Substitutions in a nanobody designed against GspG

The target is GspG, the major pseudopilin of the type II secretion system of Gammaproteobacteria.

Target sequence: LASLVVPNLLGSKEKADRQKAISDIVALENALDMYRLDNGRYPTTEQGLEALIQQPANMADSRNYRTGGYIKRLPKDPWGNDYQYLSPGE

Starting nanobody (VHH) sequence, numbered sequentially rather than by an antibody scheme: QVQLQESGGGLEQAGDSLRLSCAASGLTVSDYIMGWFRQAPGKEREFVAYISSGDGSTYYTNSVKGRFTISRDNAKNTVYLQMNSLKPEDTAVYYCARNRRPSRNIIHPADTYWGQGTQVTVSS

Here is the predicted structure of the unmutated complex.
Amino acid sequence: LASLVVPNLLGSKEKADRQKAISDIVALENALDMYRLDNGRYPTTEQGLEALIQQPANMADSRNYRTGGYIKRLPKDPWGNDYQYLSPGE
Amino acid sequence: QVQLQESGGGLEQAGDSLRLSCAASGLTVSDYIMGWFRQAPGKEREFVAYISSGDGSTYYTNSVKGRFTISRDNAKNTVYLQMNSLKPEDTAVYYCARNRRPSRNIIHPADTYWGQGTQVTVSS
């Protein structure tokens, strides 16, 4: 992903875009928590948010991975960018 | 309540080095994804570097890889940005940043708390 530009909060539309981004982040964080509950850890940074949709290829056969994943699709922010994930480790 | 205070900015010449500091109060820096953003005149604020909560893995925007190093001193509750081989393009206000809640995983400017910023100016 390219550099993430900080949005400018100039009015009602910008406020709504920020709220949509926060709502997306909360949904992604909830999905990540469910992933951790099932799999014992968060995805690695290299595995990324794609682990929420499909079992990572470099993940050993994990019988605990939820069929269908943890979120139906990865949202993009209101500016068209992917959300950036950084694994906390353990 | 929570405060991030940047320091160490200044006027440098191209090729010089500079170290920025971000002292935190009201939080423990190792519990958060900490980072640095910068904003050049007339431009939007842009990502520079992050350091992960816990294990301290680091990530950089491409234009600073190999030149800048983010680090953390937990005893001093302080995050640093070591800037080597400075270029005029690095001229900006540099902001210390943290994500909204401890141990969260998503980095996004809309969900980020900022310090007041410190000016870095690099002349050719």

All structures here are computed, and every effect on binding is a prediction drawn from them, not a measurement.

Variant 1. With D55Q, I107H and H108W, predicted binding is greatly reduced, and the starting design remains the incumbent. In its CDR3, Ile107 forms a main-chain hydrogen bond with target Gln84 and rests against target Leu86. Binder His108 sits among target Ile25, Asp77, Trp79 and Tyr83 and hydrogen-bonds to the aspartate, whereas Asp55 in CDR2 only grazes target Pro88 and Gly89. The variant cannot be placed reliably on the target. Tryptophan may be too large for the histidine site, and histidine too polar beside the leucine, but neither effect is isolated.

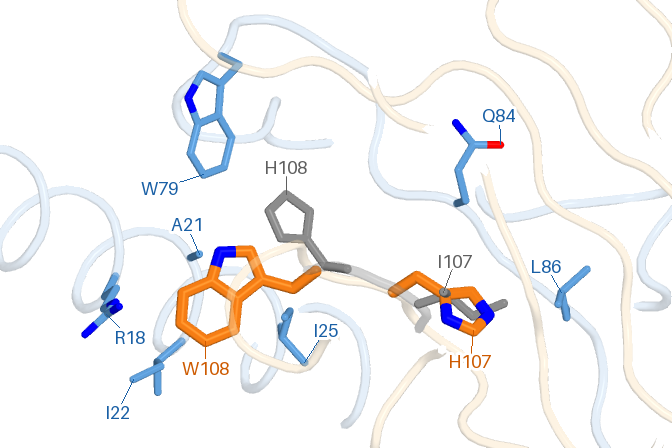
H108W and I107H near target Ile25, Trp79, Gln84 and Leu86, with old side chains in gray, new ones in orange and target residues in blue. Dashes in these pictures mark polar contacts in a single prediction; the text counts only contacts that most of the models share.

Variant 2. I33W with D111V gives a large predicted loss, and neither is kept. In the incumbent, Ile33 of CDR1 lies against target Leu86, while Asp111 of CDR3 contacts target Ile25 close to the like charge of target Glu29. Valine would remove that repulsion, yet no dependable complex emerges. Crowding by the bulky tryptophan or distortion of CDR3 by the branched valine could be responsible.

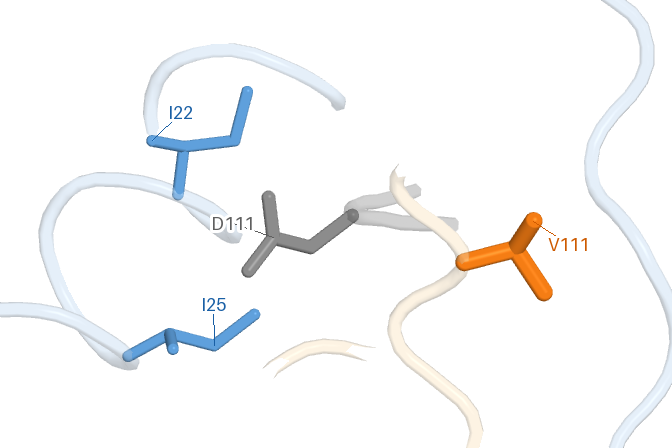
D111V beside target Ile22 and Ile25, with the variant superimposed on the incumbent's pose.

Variant 3. The pair I106T and P109I scores far below the incumbent and is dropped. Binder Ile106 occupies a hydrophobic pocket lined by target Ile25, Leu28, Leu32, Leu49, Tyr83 and Tyr85, and a smaller, polar threonine would probably fill it poorly. Binder Pro109 has no persistent contact, although replacing it could reshape CDR3. Both explanations are tentative, because the variant's position on the target is uncertain.

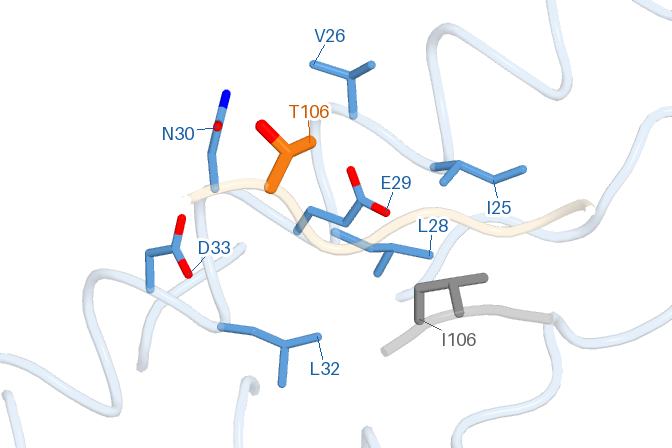
I106T near target Ile25, Leu28, Glu29 and Leu32, with the variant superimposed on the incumbent's pose.

Variant 4. For S53L with D111E, the predicted effect is negative, and the incumbent stands. Position 53 in CDR2 only brushes target Pro88, whether it holds serine or leucine. The longer binder Glu111 reaches target Ile22 as well as Ile25, but its negative charge still lies near target Glu29. Lengthening the acid thus adds contact without relieving the likely repulsion, though either substitution could cause the loss.

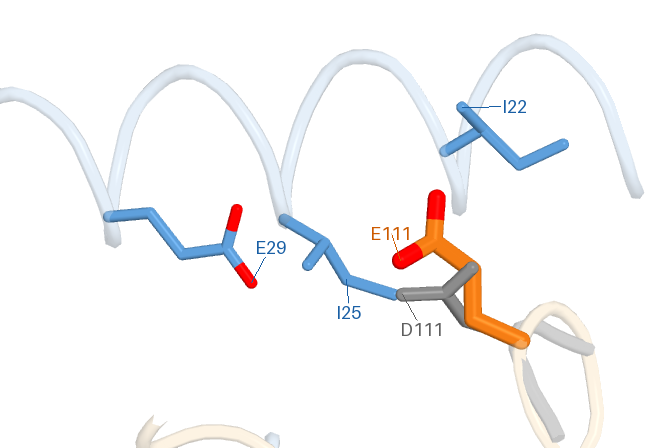
D111E with target Ile22, Ile25 and Glu29.

Variant 5. S103G alone gives a predicted gain and is carried forward in the new incumbent. Neither serine nor glycine at this CDR3 position makes a lasting contact with the target, so the contacts do not explain the result. Glycine permits backbone angles that other residues disfavor, which may help the adjoining binder segment, Arg104 to His108, settle against the target.

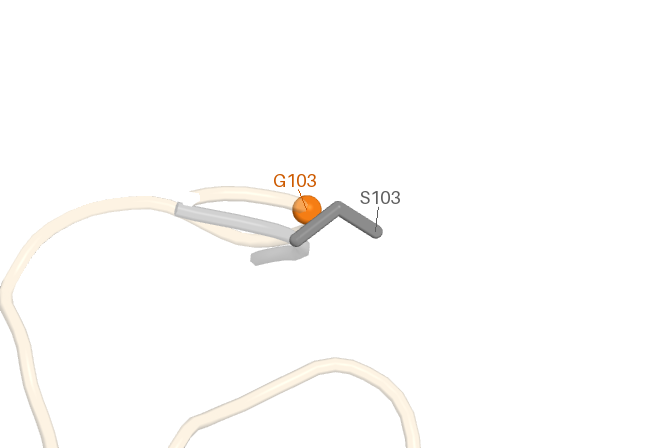
S103G, with no target residue near enough to be drawn.

Variant 6. Combining I33A and N105G improves predicted binding, and both join the incumbent. Binder Ala33 gives up the contact with target Leu86. Binder Gly105 loses the asparagine's contact with target Tyr85 but preserves the main-chain hydrogen bond to target Leu86. The nanobody also repositions: its Tyr59 meets target Gln84, its Ile106 leaves target Tyr85, and its Asp111 leaves target Ile25. Smaller side chains may allow a more comfortable overall fit, although neither substitution can be credited separately.

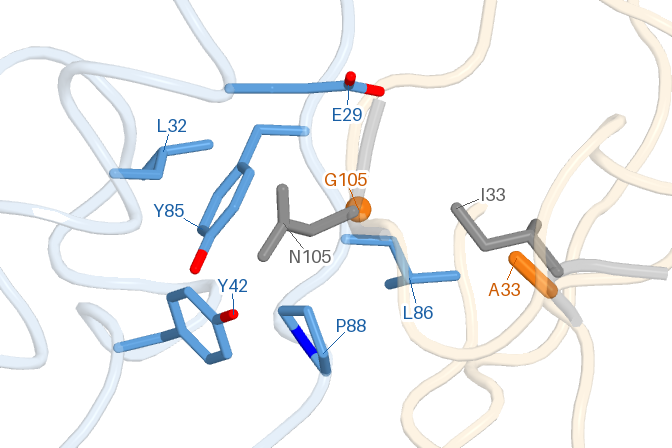
N105G and I33A with target Leu32, Tyr42, Tyr85, Leu86 and Pro88.

Variant 7. G54N scores below the incumbent and is not adopted. Where binder Gly54 scarcely reaches target Pro88, asparagine hydrogen-bonds to that residue's backbone. Elsewhere, binder Arg100 replaces Arg104 in a salt bridge with target Glu29, binder Ile106 loses contact with target Tyr83, and binder Asp111 returns to target Ile25. The new bond in CDR2 may come at the expense of the fit of CDR3.

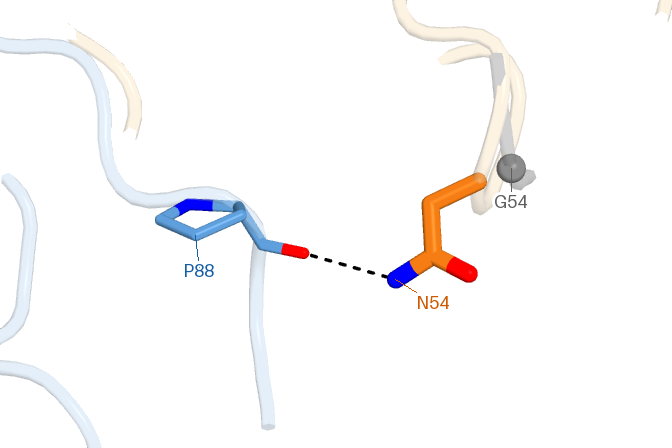
G54N beside target Pro88, with the previous binder superimposed on the new pose.

Variant 8. When S53P accompanies G54N, predicted binding is essentially unchanged, so the incumbent is retained. Binder Pro53 lies against target Pro88, which serine only skims, but binder Asn54 makes little contact there. Binder Asp111 again meets target Ile25, and binder Arg104 again loses its salt bridge to target Glu29. The added nonpolar contact may roughly offset that loss.

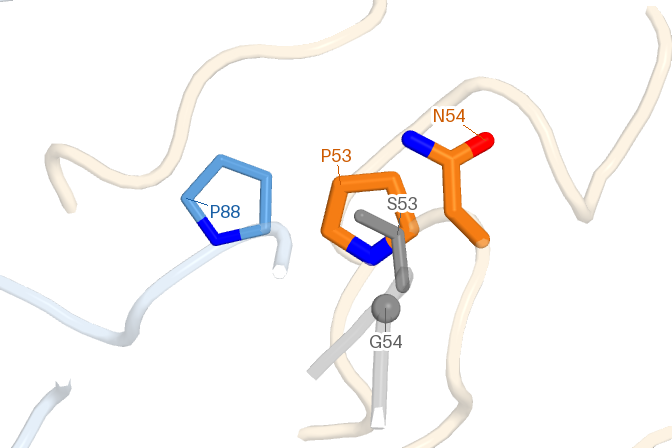
G54N and S53P next to target Pro88.

Variant 9. S53P by itself produces a predicted loss and is set aside. The new proline still meets target Pro88, and binder Phe47, Ile106 and Asp111 gain contacts with target Leu1, Tyr85 and Ile25, respectively. However, binder Tyr59 no longer lies against target Gln84, and the bridge from binder Arg104 to target Glu29 is lost. That bridge is also absent from the neutral variant 8, so it cannot be the whole explanation. S53P and G54N are each unfavorable alone but neutral together, which suggests that they interact through the shape of CDR2.

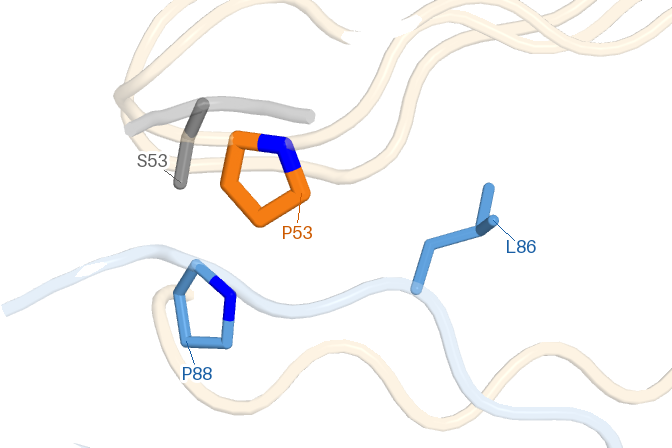
S53P with target Leu86 and Pro88.

Variant 10. S52G has a neutral predicted effect, leaving the incumbent in place. Binder Ser52 sits against target Leu86, and removing its side chain leaves only a marginal contact. Either this interaction contributes little, or extra backbone freedom in CDR2 compensates for it.

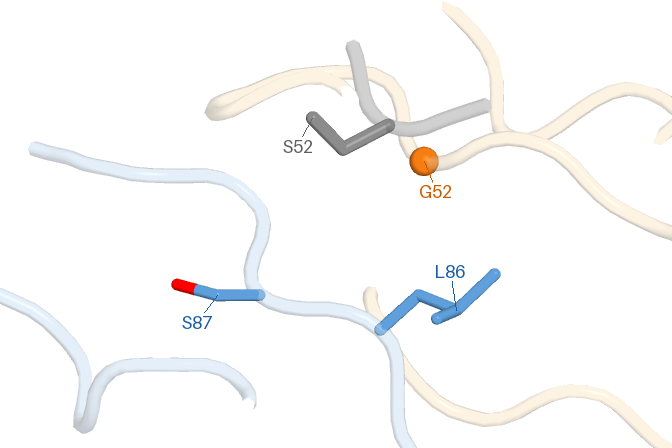
S52G beside target Leu86 and Ser87.

Variant 11. T58Q scores about level with the incumbent and is not carried forward. Both threonine and glutamine at this CDR2 position make only glancing contact with target Leu86. The longer polar side chain finds no new partner, consistent with a position at the margin of the interface.

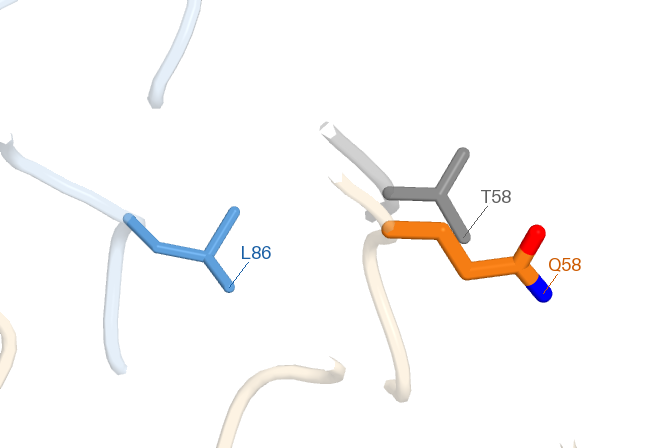
T58Q near target Leu86.

Variant 12. The predicted effect of Y59L with P109Q is positive, and this variant becomes the incumbent. Binder Tyr59 contacts and hydrogen-bonds to target Gln84, whereas leucine only lightly approaches target Thr45, Gln84, Tyr85 and Leu86. Binder Gln109 just reaches target Trp79, where proline has no stable contact. These contacts do not account for the gain. A smaller residue at 59 or a less constrained CDR3 backbone at 109 might ease the fit.

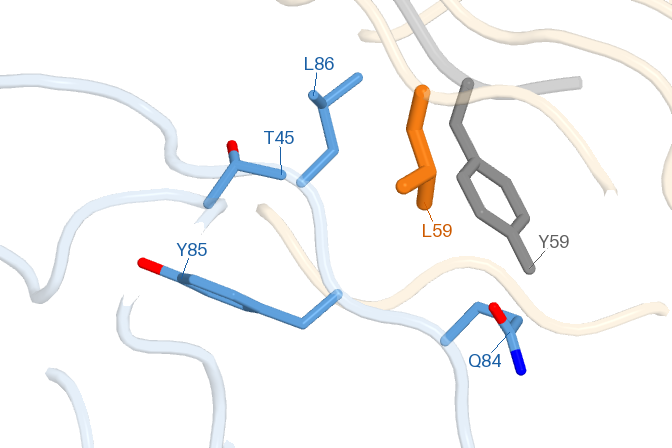
Y59L with target Thr45, Gln84, Tyr85 and Leu86.

Variant 13. G105I and H108Q together sharply reduce predicted binding, and both are discarded. Binder Ile105 keeps the main-chain bond to target Leu86 and adds contacts with target Leu32, Tyr42, Tyr85 and Pro88, while binder Ile106 regains target Tyr85. Binder Gln108 still hydrogen-bonds to target Asp77 and touches target Tyr83, but lacks the histidine's close fit against target Ile25, Asp77 and Trp79. The flat ring may therefore matter beyond its hydrogen bond, or isoleucine may strain the backbone at 105. In either case, the added hydrophobic contact does not compensate.

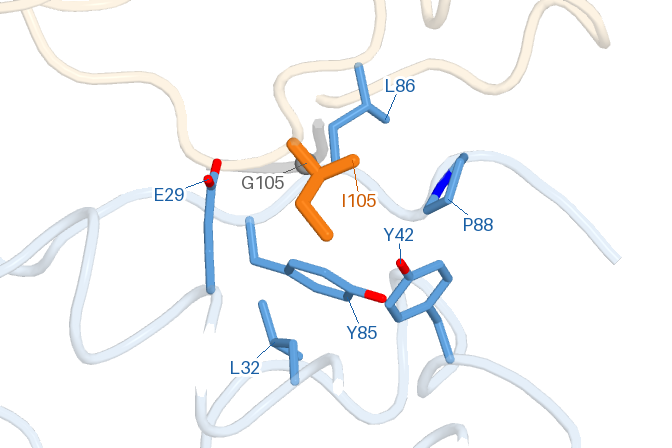
G105I among target Leu32, Tyr42, Tyr85, Leu86 and Pro88.

Variant 14. A predicted loss follows from Y50P with S52P, and the incumbent is unchanged. Both CDR2 prolines rest against target Leu86, which binder Ser52 already contacts and binder Tyr50 hardly reaches. Binder Ser53 gains a main-chain hydrogen bond with target Gly89, and binder Asp111 is no longer close to target Glu29. Against these apparent benefits, binder Ile106 loses target Tyr83 and binder Ile107 loses target Leu86. A stiffer CDR2 may be displacing more valuable hydrophobic contacts in CDR3.

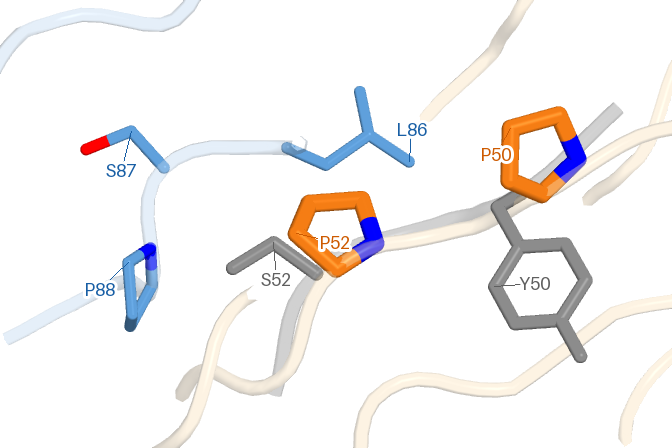
S52P and Y50P alongside target Leu86, Ser87 and Pro88.

Variant 15. The combination of S52G, S53P and G54N scores above the incumbent and replaces it. Binder Gly52 eases away from target Leu86, and binder Pro53 settles against target Pro88. Binder Asn54 hydrogen-bonds to the backbone of that proline and contacts target Glu90, while binder Ser57 gains a hydrogen bond to target Thr45. Unlike in variants 7 to 9, binder Arg104 does not give up its bridge to target Glu29. None of these substitutions helps alone, so glycine may supply the flexibility that lets its neighbors engage without disturbing CDR3. The background now includes Y59L and P109Q, which could also contribute.

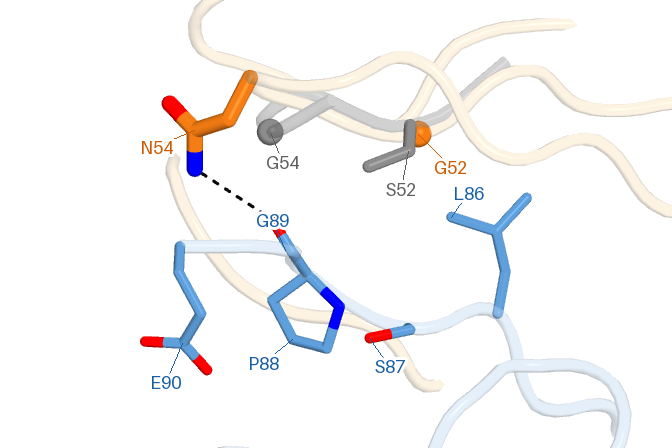
S52G and G54N along the target segment from Leu86 to Glu90.

Variant 16. N54H, S57N and I106Y have a strongly negative predicted effect, and none is retained. Binder His54 loses the asparagine's contacts with target Pro88 and Glu90, and binder Asn57 trades the hydrogen bond to target Thr45 for contact with target Leu86. Binder Tyr106 lies against target Ile25 and Glu29 and hydrogen-bonds to the backbone of the former, but no longer reaches target Leu28, Leu32, Leu49 or Tyr83. The nanobody moves, breaking its Arg104 bridge to target Glu29 and its Ile107 contact with target Leu86. Tyrosine appears too large or polar for the pocket, although the CDR2 substitutions may share responsibility.

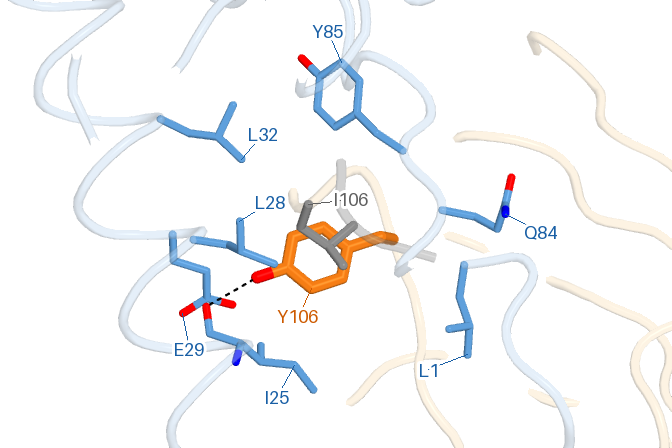
I106Y with target Ile25, Leu28, Glu29, Leu32 and Tyr85.

Variant 17. P53G with L59P scores far below the incumbent and is rejected. Binder Gly53 loses the proline's contact with target Pro88 and only skims target Leu86 and Ser87. Binder Pro59 touches target Leu86, as leucine does in the incumbent, but the hydrogen bond from binder Ser57 to target Thr45 disappears. Loosening the loop at 53 while constraining the backbone and removing its amide hydrogen at 59 plausibly distorts CDR2.

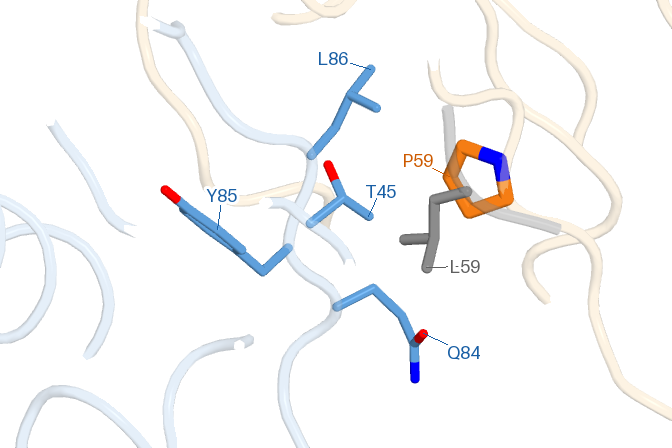
L59P near target Thr45, Gln84, Tyr85 and Leu86.

The best design overall is variant 15, which carries I33A, S52G, S53P, G54N, Y59L, S103G, N105G and P109Q. Its predicted binding is greatly improved over the starting design, and its interface is modeled with confidence.

Final nanobody sequence: QVQLQESGGGLEQAGDSLRLSCAASGLTVSDYAMGWFRQAPGKEREFVAYIGPNDGSTLYTNSVKGRFTISRDNAKNTVYLQMNSLKPEDTAVYYCARNRRPGRGIIHQADTYWGQGTQVTVSS

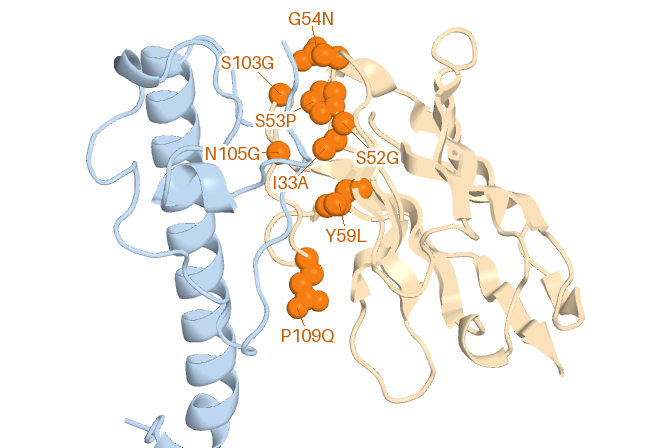
The whole final complex, with the target in pale blue, the binder in pale orange and side chains that differ from the start as orange spheres.

The predictions favor a binder anchored through CDR3. Its Ile106 supplies a branched aliphatic side chain to the pocket of target Ile25, Leu28, Leu32, Leu49 and Tyr83. Its His108 offers a compact ring that fits beside target Trp79 and hydrogen-bonds to target Asp77. The backbone of binder Gly105, Ile107 and Ala110 bonds to target Leu86, Gln84 and Arg18, respectively. Positive charge complements the acidic face of the target helix, with binder Arg101 and Arg104 bridging to target Glu29 and the latter also to target Asp33. Glycine is favored at binder position 103 and, together with Ala33, at 105.

In CDR2, the predictions favor Gly52, Pro53 and Asn54 as a unit against the target loop from Leu86 to Glu90, with binder Ser57 bonding to target Thr45 and binder Leu59 beside target Leu86. They disfavor installing Pro53 or Asn54 alone. They also disfavor variants with threonine or tyrosine at binder position 106, tryptophan or glutamine at 108, or proline at 50, 52 or 59, although each of these appears only alongside other substitutions. Overall, the predictions favor new peripheral contacts when they leave the hydrophobic anchor, backbone pairing and salt bridges of CDR3 intact.